Antibody Fv variants against the MTTase N-terminal domain

The target was the MTTase N-terminal domain of tRNA-2-methylthio-N(6)-dimethylallyladenosine synthase from Citrifermentans bemidjiense.

Target sequence: KKLYLETFGCQMNVSDSEKIVTLMKGMGYQQTQDPVDADLVLLNTCSIRATAEQRVYGHLGKFKSIKKTKPGLIIGVGGCVAQQEGEKLLKKAPFVNLVFGTHNLHLLQGMVAAAEE

Starting Fv, with heavy and light chains each numbered sequentially: VH: EVQLVQSGAEVKKPGASVKVSCKASGYDFDDDAMHWVRQAPGQGLEWIGGISALFDETFYRRKFQGRVTMTADTSTSTVYMELSSLRSEDTAVYYCARADMGNVSFDYWGQGTLVTVSS VL: DVQVTQSPSSLSASVGDRVTITCRSSESIYFSDFDDYLSWYLHKPGKAPQLLIYEASNRASGVPDRFSGSGSGTDFTLTISSLQPEDFATYYCQQEGFDELTFGQGTKVEIK

All structures and binding effects described here were predicted by computation, not measured in a laboratory.

(1) The heavy M101Q design was predicted to bind about as well as the starting Fv, which remained the reference. In CDR-H3, methionine and glutamine both lay against target Lys62, suggesting that a polar side chain of similar length could supply this contact.

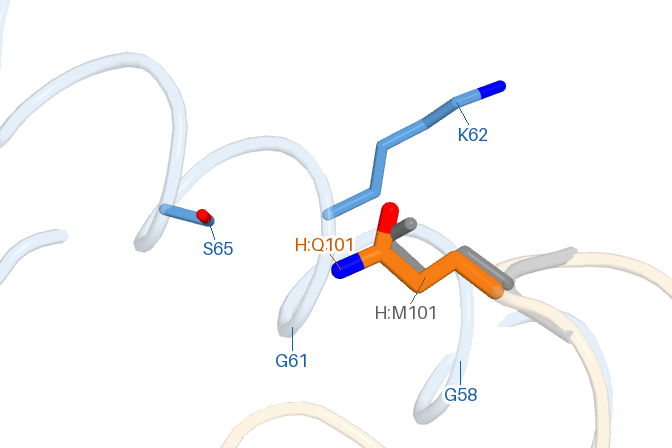
Heavy M101Q, with the old side chain in gray, the new one in orange, and target Gly58, Gly61, Lys62 and Ser65 in blue. Here and below, any dashes link polar atoms that lie close in one sampled model; some don't hold up in repeat predictions, and the text doesn't count them.

(2) With heavy E57K, predicted affinity improved, and this design became the reference. The CDR-H2 residue stayed against target Tyr57 but exchanged a salt bridge to target Lys92 for one to Glu85. The target offered both charges here, and its acidic partner may have been the better placed. Light Asp99 also gained a hydrogen bond to the backbone of target Ala50.

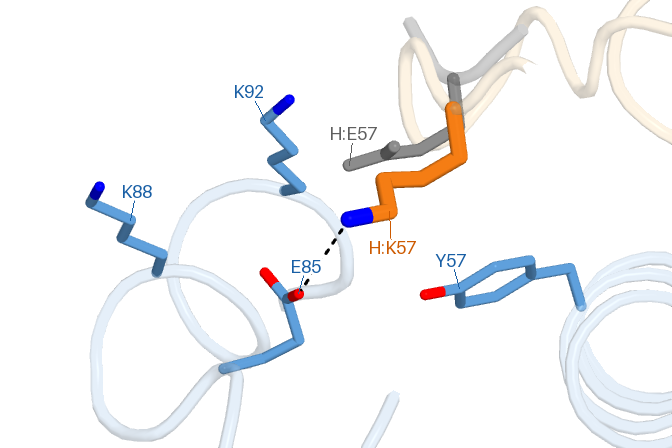
Heavy E57K beside target Tyr57, Glu85, Lys88 and Lys92.

(3) Heavy D32H + light F31D seemed to make little difference to predicted binding and was not retained. Heavy position 32, in CDR-H1, had no stable target contact before or after, while the CDR-L1 swap removed a contact with target Arg49. Several salt bridges disappeared, including that from heavy Lys57 to target Glu85, but new contacts from heavy Asp31 to target Ser65 and Lys68 may have compensated.

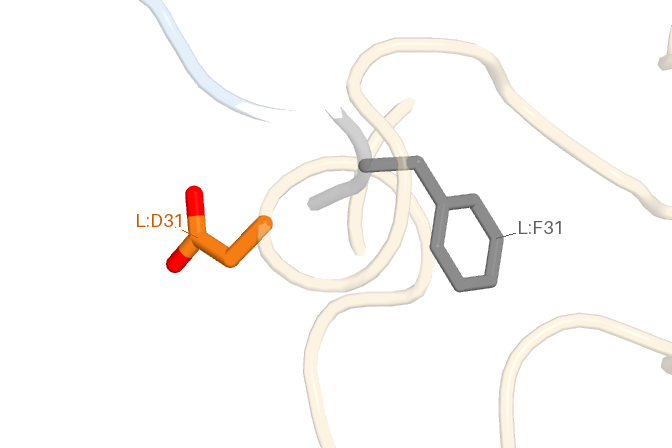
Light F31D, with the old binder superposed on the new pose and no target residue near enough to draw.

(4) Modelling indicated that heavy F55I strengthened the interface, and the swap was carried forward. In CDR-H2, phenylalanine had contacted target Tyr57, Leu60, Leu89 and Ala93, with a backbone hydrogen bond to Lys92. Isoleucine sat against target Tyr57, Lys88, Leu89 and Lys92, while heavy Leu54 reached target Leu60 and heavy Lys57 added a salt bridge to target Glu53. The smaller, branched hydrophobe may have let the loop settle more closely against the helices.

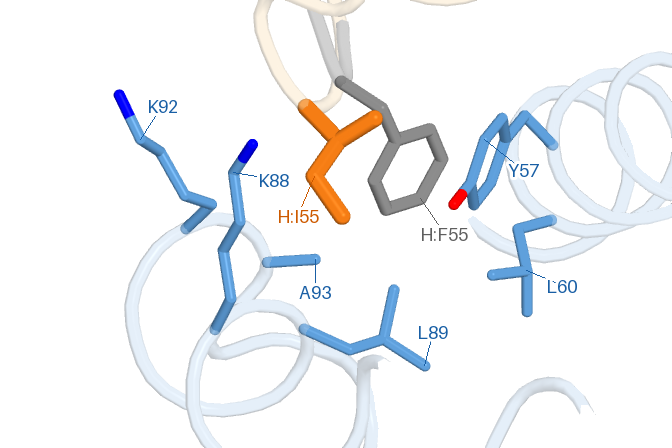
Heavy F55I among target Tyr57, Leu60, Lys88, Leu89, Lys92 and Ala93.

(5) The light F98E design was predicted to bind about as well as the reference, which was unchanged. In CDR-L3, glutamate preserved the contact with target Arg49 and the backbone hydrogen bonding to Thr51, adding a main-chain bond to Ala50. Because much of this interaction ran through the backbone, the ring was apparently dispensable.

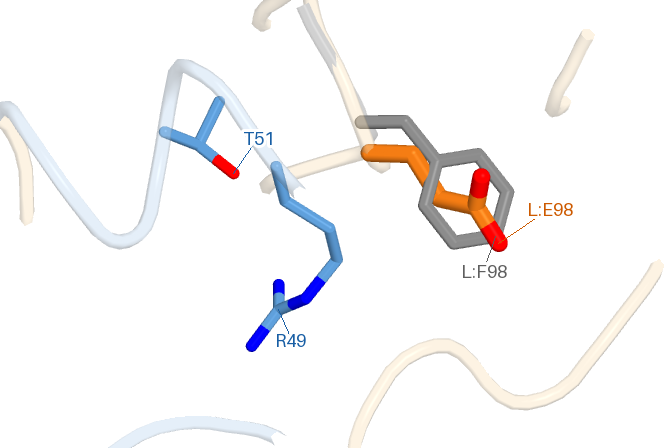
Light F98E beside target Arg49 and Thr51.

(6) With heavy G102D, computed affinity worsened, and the swap was dropped. This CDR-H3 glycine had only grazed target Gln54 and Gly58, whereas aspartate formed a salt bridge with target Lys62. However, heavy Ser52 and Phe59 lost target Tyr57, and heavy Leu54 lost target Leu60. Accommodating a side chain here probably shifted the binder at the expense of CDR-H2 packing.

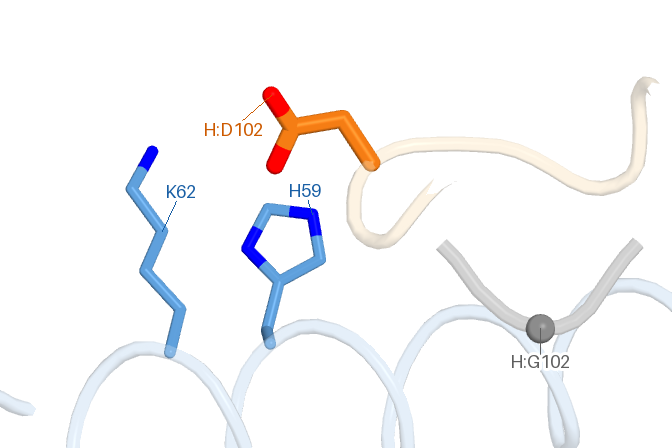
Heavy G102D near target His59 and Lys62, with the old binder superposed on the new pose.

(7) The light F98Y swap appeared to hurt predicted binding and was set aside. Tyrosine kept a backbone hydrogen bond to target Thr51 but lost the pairing with that residue's main chain and the contact with Arg49. Glutamate had preserved both in design 5, so seating the CDR-L3 backbone seemed to matter more than conserving aromatic character.

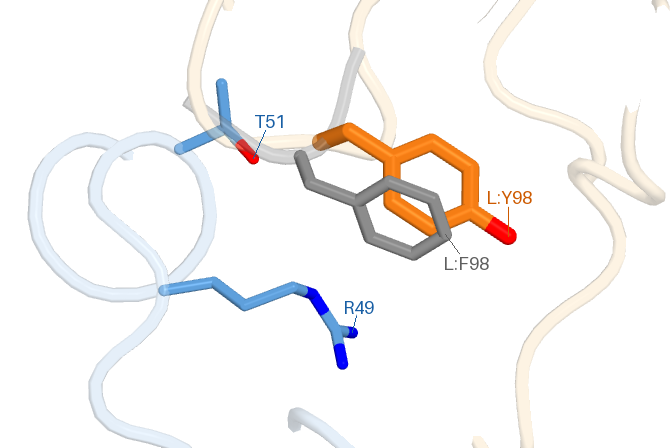
Light F98Y beside target Arg49 and Thr51.

(8) Heavy M101Q, now made on the reference carrying heavy F55I + E57K, weakened the modelled interface and was not kept. Here methionine touched both target His59 and Lys62, and glutamine held only Lys62. Salt bridges from heavy Asp28 and Asp30 to target Lys64 also disappeared. In design 1 there had been no His59 contact to lose, which may explain why the same swap was tolerated there.

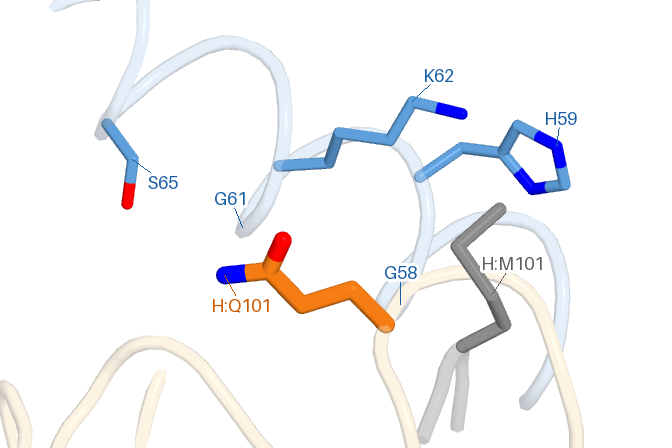
Heavy M101Q among target Gly58, His59, Gly61, Lys62 and Ser65.

(9) The light F34G design was predicted to bind worse, so phenylalanine stayed. Its ring had rested on target Gly9, whereas glycine made no lasting contact. Heavy Ser52 and Met101 also lost target Tyr57 and His59, respectively. Replacing a bulky residue with flexible glycine may have loosened CDR-L1 and altered the wider pose.

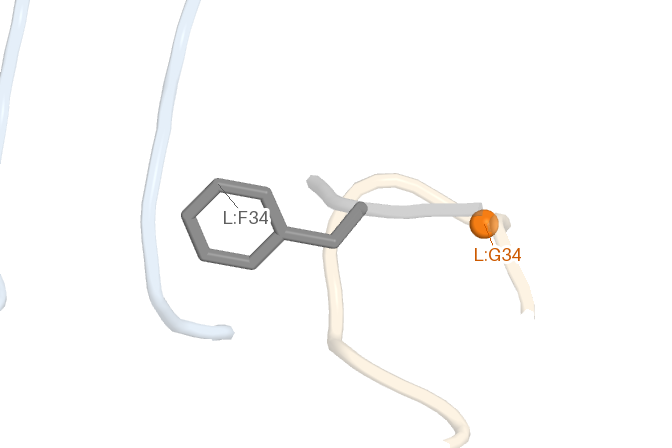
Light F34G, with the old binder overlaid on the new pose and no target residue within drawing range.

(10) With heavy A33L + light F98E, predicted affinity improved, and both swaps entered the reference. In CDR-H1, alanine had made no stable contact, but leucine reached target Gln54 and Tyr57. Light Glu98 behaved as in design 5, and heavy Asn103 gained a hydrogen bond to target Arg55. Since light F98E alone had been neutral, the gain probably came from leucine filling space against the helix, although cooperation between the swaps was not excluded.

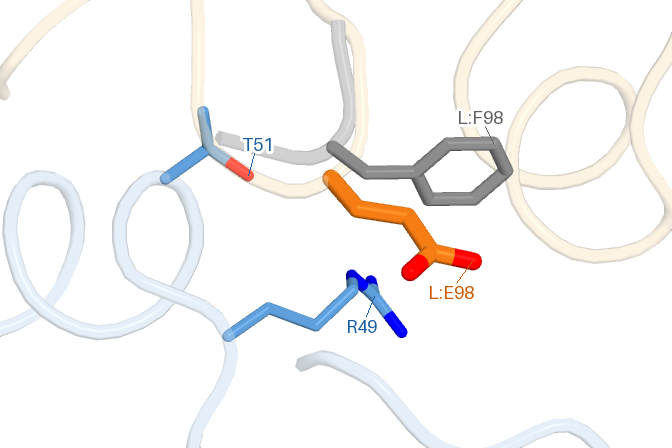
The light F98E swap of this pair, beside target Arg49 and Thr51.

(11) Heavy H35S + heavy F59Q appeared to hurt predicted binding severely and was discarded. Serine lost the marginal contact that heavy His35 had made with target Gln54. In CDR-H2, Phe59 had covered target Ala50, Glu53, Gln54 and Tyr57, whereas glutamine met only Ala50 and Thr51. Heavy Leu33 also lost target Tyr57. Removal of the broad aromatic surface was a plausible cause, but neither swap was examined alone.

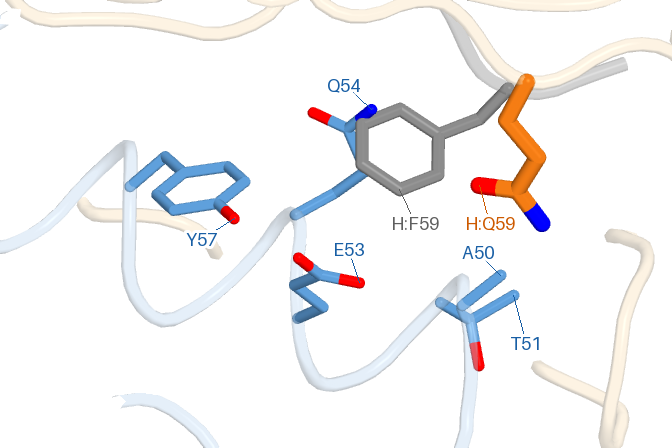
Heavy F59Q among target Ala50, Thr51, Glu53, Gln54 and Tyr57.

(12) Modelling indicated that heavy L33F greatly weakened the interface, and leucine was retained. Phenylalanine kept target Gln54 but lost Tyr57, and the neighbouring heavy Asp28, Asp30 and Asp31 all lost their salt bridges to target Lys64. Alanine had apparently been too short for this site, while the rigid ring may have been bulky enough to displace CDR-H1.

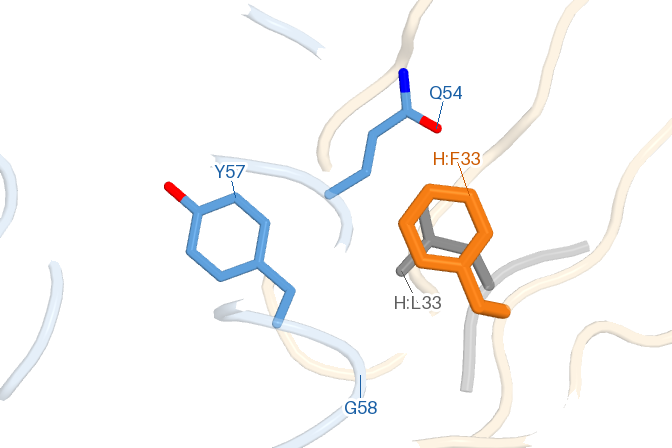
Heavy L33F beside target Gln54, Tyr57 and Gly58.

(13) The light Y30H design was expected to bind about as well as the reference and did not replace it. In CDR-L1, tyrosine had only brushed target Gly9, while histidine lay against Gln11 and Met12. Light Phe31 gained main-chain hydrogen bonds with target Gly9 and Cys10, but heavy Asn103 lost its hold on target Arg55. The gains and losses may have cancelled.

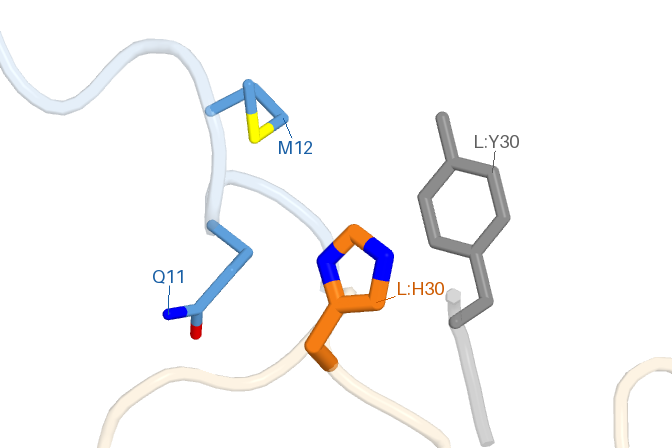
Light Y30H near target Gln11 and Met12, with the old binder superposed on the new pose.

(14) With heavy F59R, computed affinity fell sharply, and the swap was rejected. Arginine touched target Ala50 and Thr51 and hydrogen-bonded to Gln54, but gave up the ring's packing against Glu53, Gln54 and Tyr57. As in design 11, heavy Leu33 lost target Tyr57, and heavy Asp28 and Asp31 lost their salt bridges to target Lys64. This single swap supported the inference that a flexible polar chain was a poor substitute for the ring.

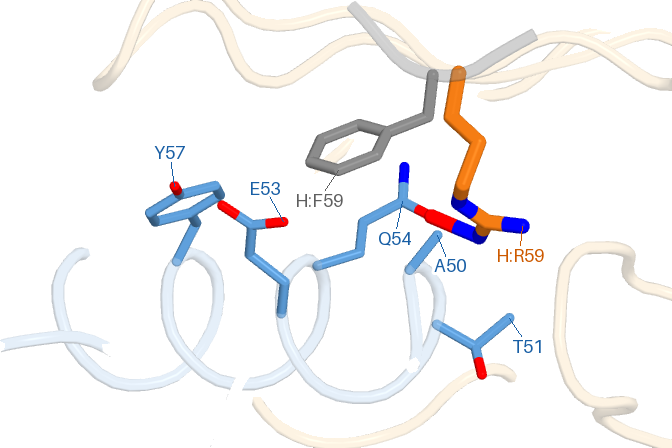
Heavy F59R among target Ala50, Thr51, Glu53, Gln54 and Tyr57.

(15) The heavy D28Q swap seemed to have little effect on predicted binding, and the reference stood. Aspartate had formed salt bridges with target Lys64 and Lys68, which neutral glutamine only skimmed. The charge may have been redundant, since heavy Asp30 and Asp31 in the same CDR-H1 loop also paired with target Lys64.

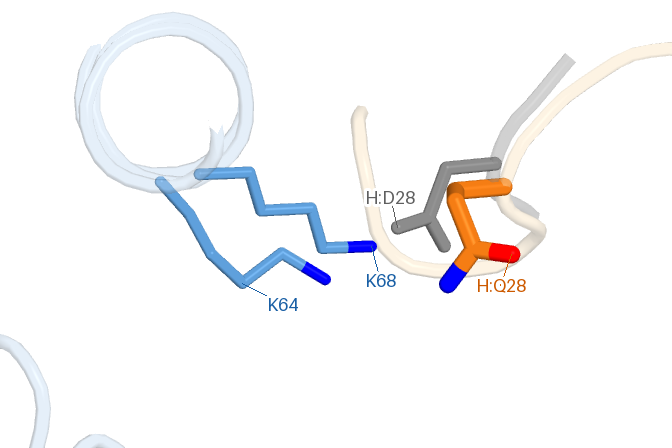
Heavy D28Q beside target Lys64 and Lys68.

(16) Light Y30W + light D33H left the modelled interface about as strong as before and was not adopted. In CDR-L1, tryptophan lost tyrosine's faint contact with target Gly9, while histidine hydrogen-bonded to the backbone of target Thr7, where aspartate had lacked a stable partner. Elsewhere, heavy Asp32 gained a salt bridge to target Lys62, and heavy Ile55 lost target Lys88 and Leu89. Contacts appeared to be redistributed without net benefit.

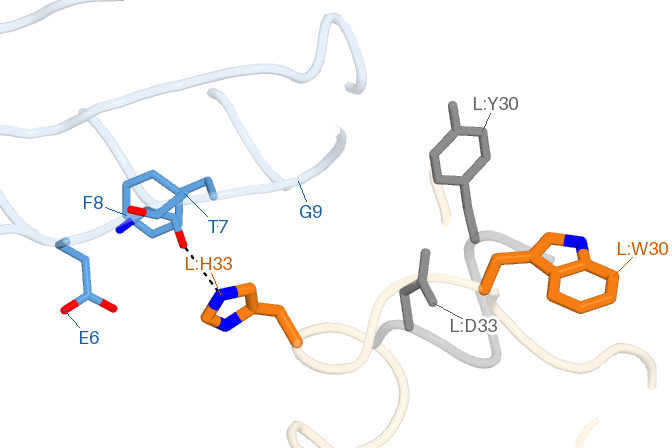
Light Y30W + light D33H near target Glu6, Thr7, Phe8 and Gly9, with the old binder overlaid on the new pose.

(17) The heavy F59Y design was predicted to bind about the same, and the reference was kept. Tyrosine still lay over target Ala50, Glu53 and Gln54, losing Tyr57 but adding a hydrogen bond to Glu53. Taken with the glutamine and arginine designs, this suggested that a ring against target Glu53 and Gln54 mattered more than direct contact with Tyr57 from this position.

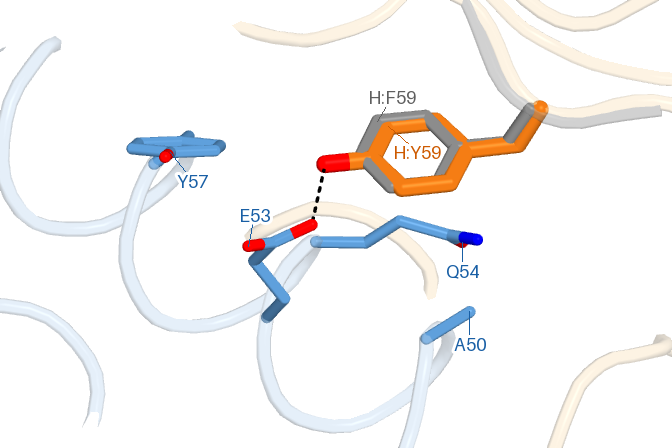
Heavy F59Y among target Ala50, Glu53, Gln54 and Tyr57.

The best design overall was design 10, carrying heavy A33L + F55I + E57K and light F98E. It was predicted to bind far better than the starting Fv, and its interface was modelled with confidence.

Final Fv: VH: EVQLVQSGAEVKKPGASVKVSCKASGYDFDDDLMHWVRQAPGQGLEWIGGISALIDKTFYRRKFQGRVTMTADTSTSTVYMELSSLRSEDTAVYYCARADMGNVSFDYWGQGTLVTVSS VL: DVQVTQSPSSLSASVGDRVTITCRSSESIYFSDFDDYLSWYLHKPGKAPQLLIYEASNRASGVPDRFSGSGSGTDFTLTISSLQPEDFATYYCQQEGEDELTFGQGTKVEIK

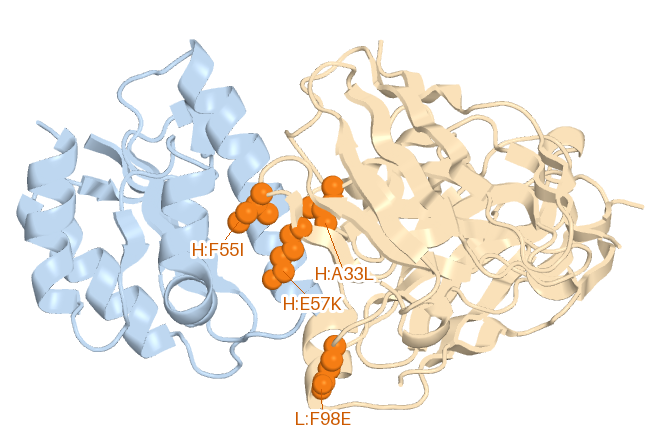
The whole final complex, with the target in pale blue, the binder in pale orange and side chains that differ from the start as orange spheres.

The predictions favored a closely fitted hydrophobic surface over the target helix bearing Glu53, Gln54 and Tyr57. This meant a medium-sized leucine at heavy 33, isoleucine in preference to phenylalanine at heavy 55, and phenylalanine or tyrosine at heavy 59. Beside this patch, lysine was preferred to glutamate at heavy 57, within reach of target Glu53 and Glu85. In CDR-H3, the models favored methionine at heavy 101, against target His59 and Lys62, followed by glycine at heavy 102.

Around this core, CDR-H1 aspartates met target Lys64 and Lys68, although heavy Asp28 was individually replaceable. Heavy Asn103 and Val104 joined light Tyr37 and Glu96 around target Arg55. Light 98 accepted glutamate or phenylalanine, both of which preserved contact with target Arg49 and main-chain pairing with Thr51, whereas extra CDR-L1 contacts near the target's N-terminus brought no net predicted gain. The predictions argued most strongly against phenylalanine at heavy 33 and a flexible polar residue at heavy 59. They also disfavored aspartate at heavy 102, tyrosine at light 98, glycine at light 34 and, once methionine reached target His59, glutamine at heavy 101.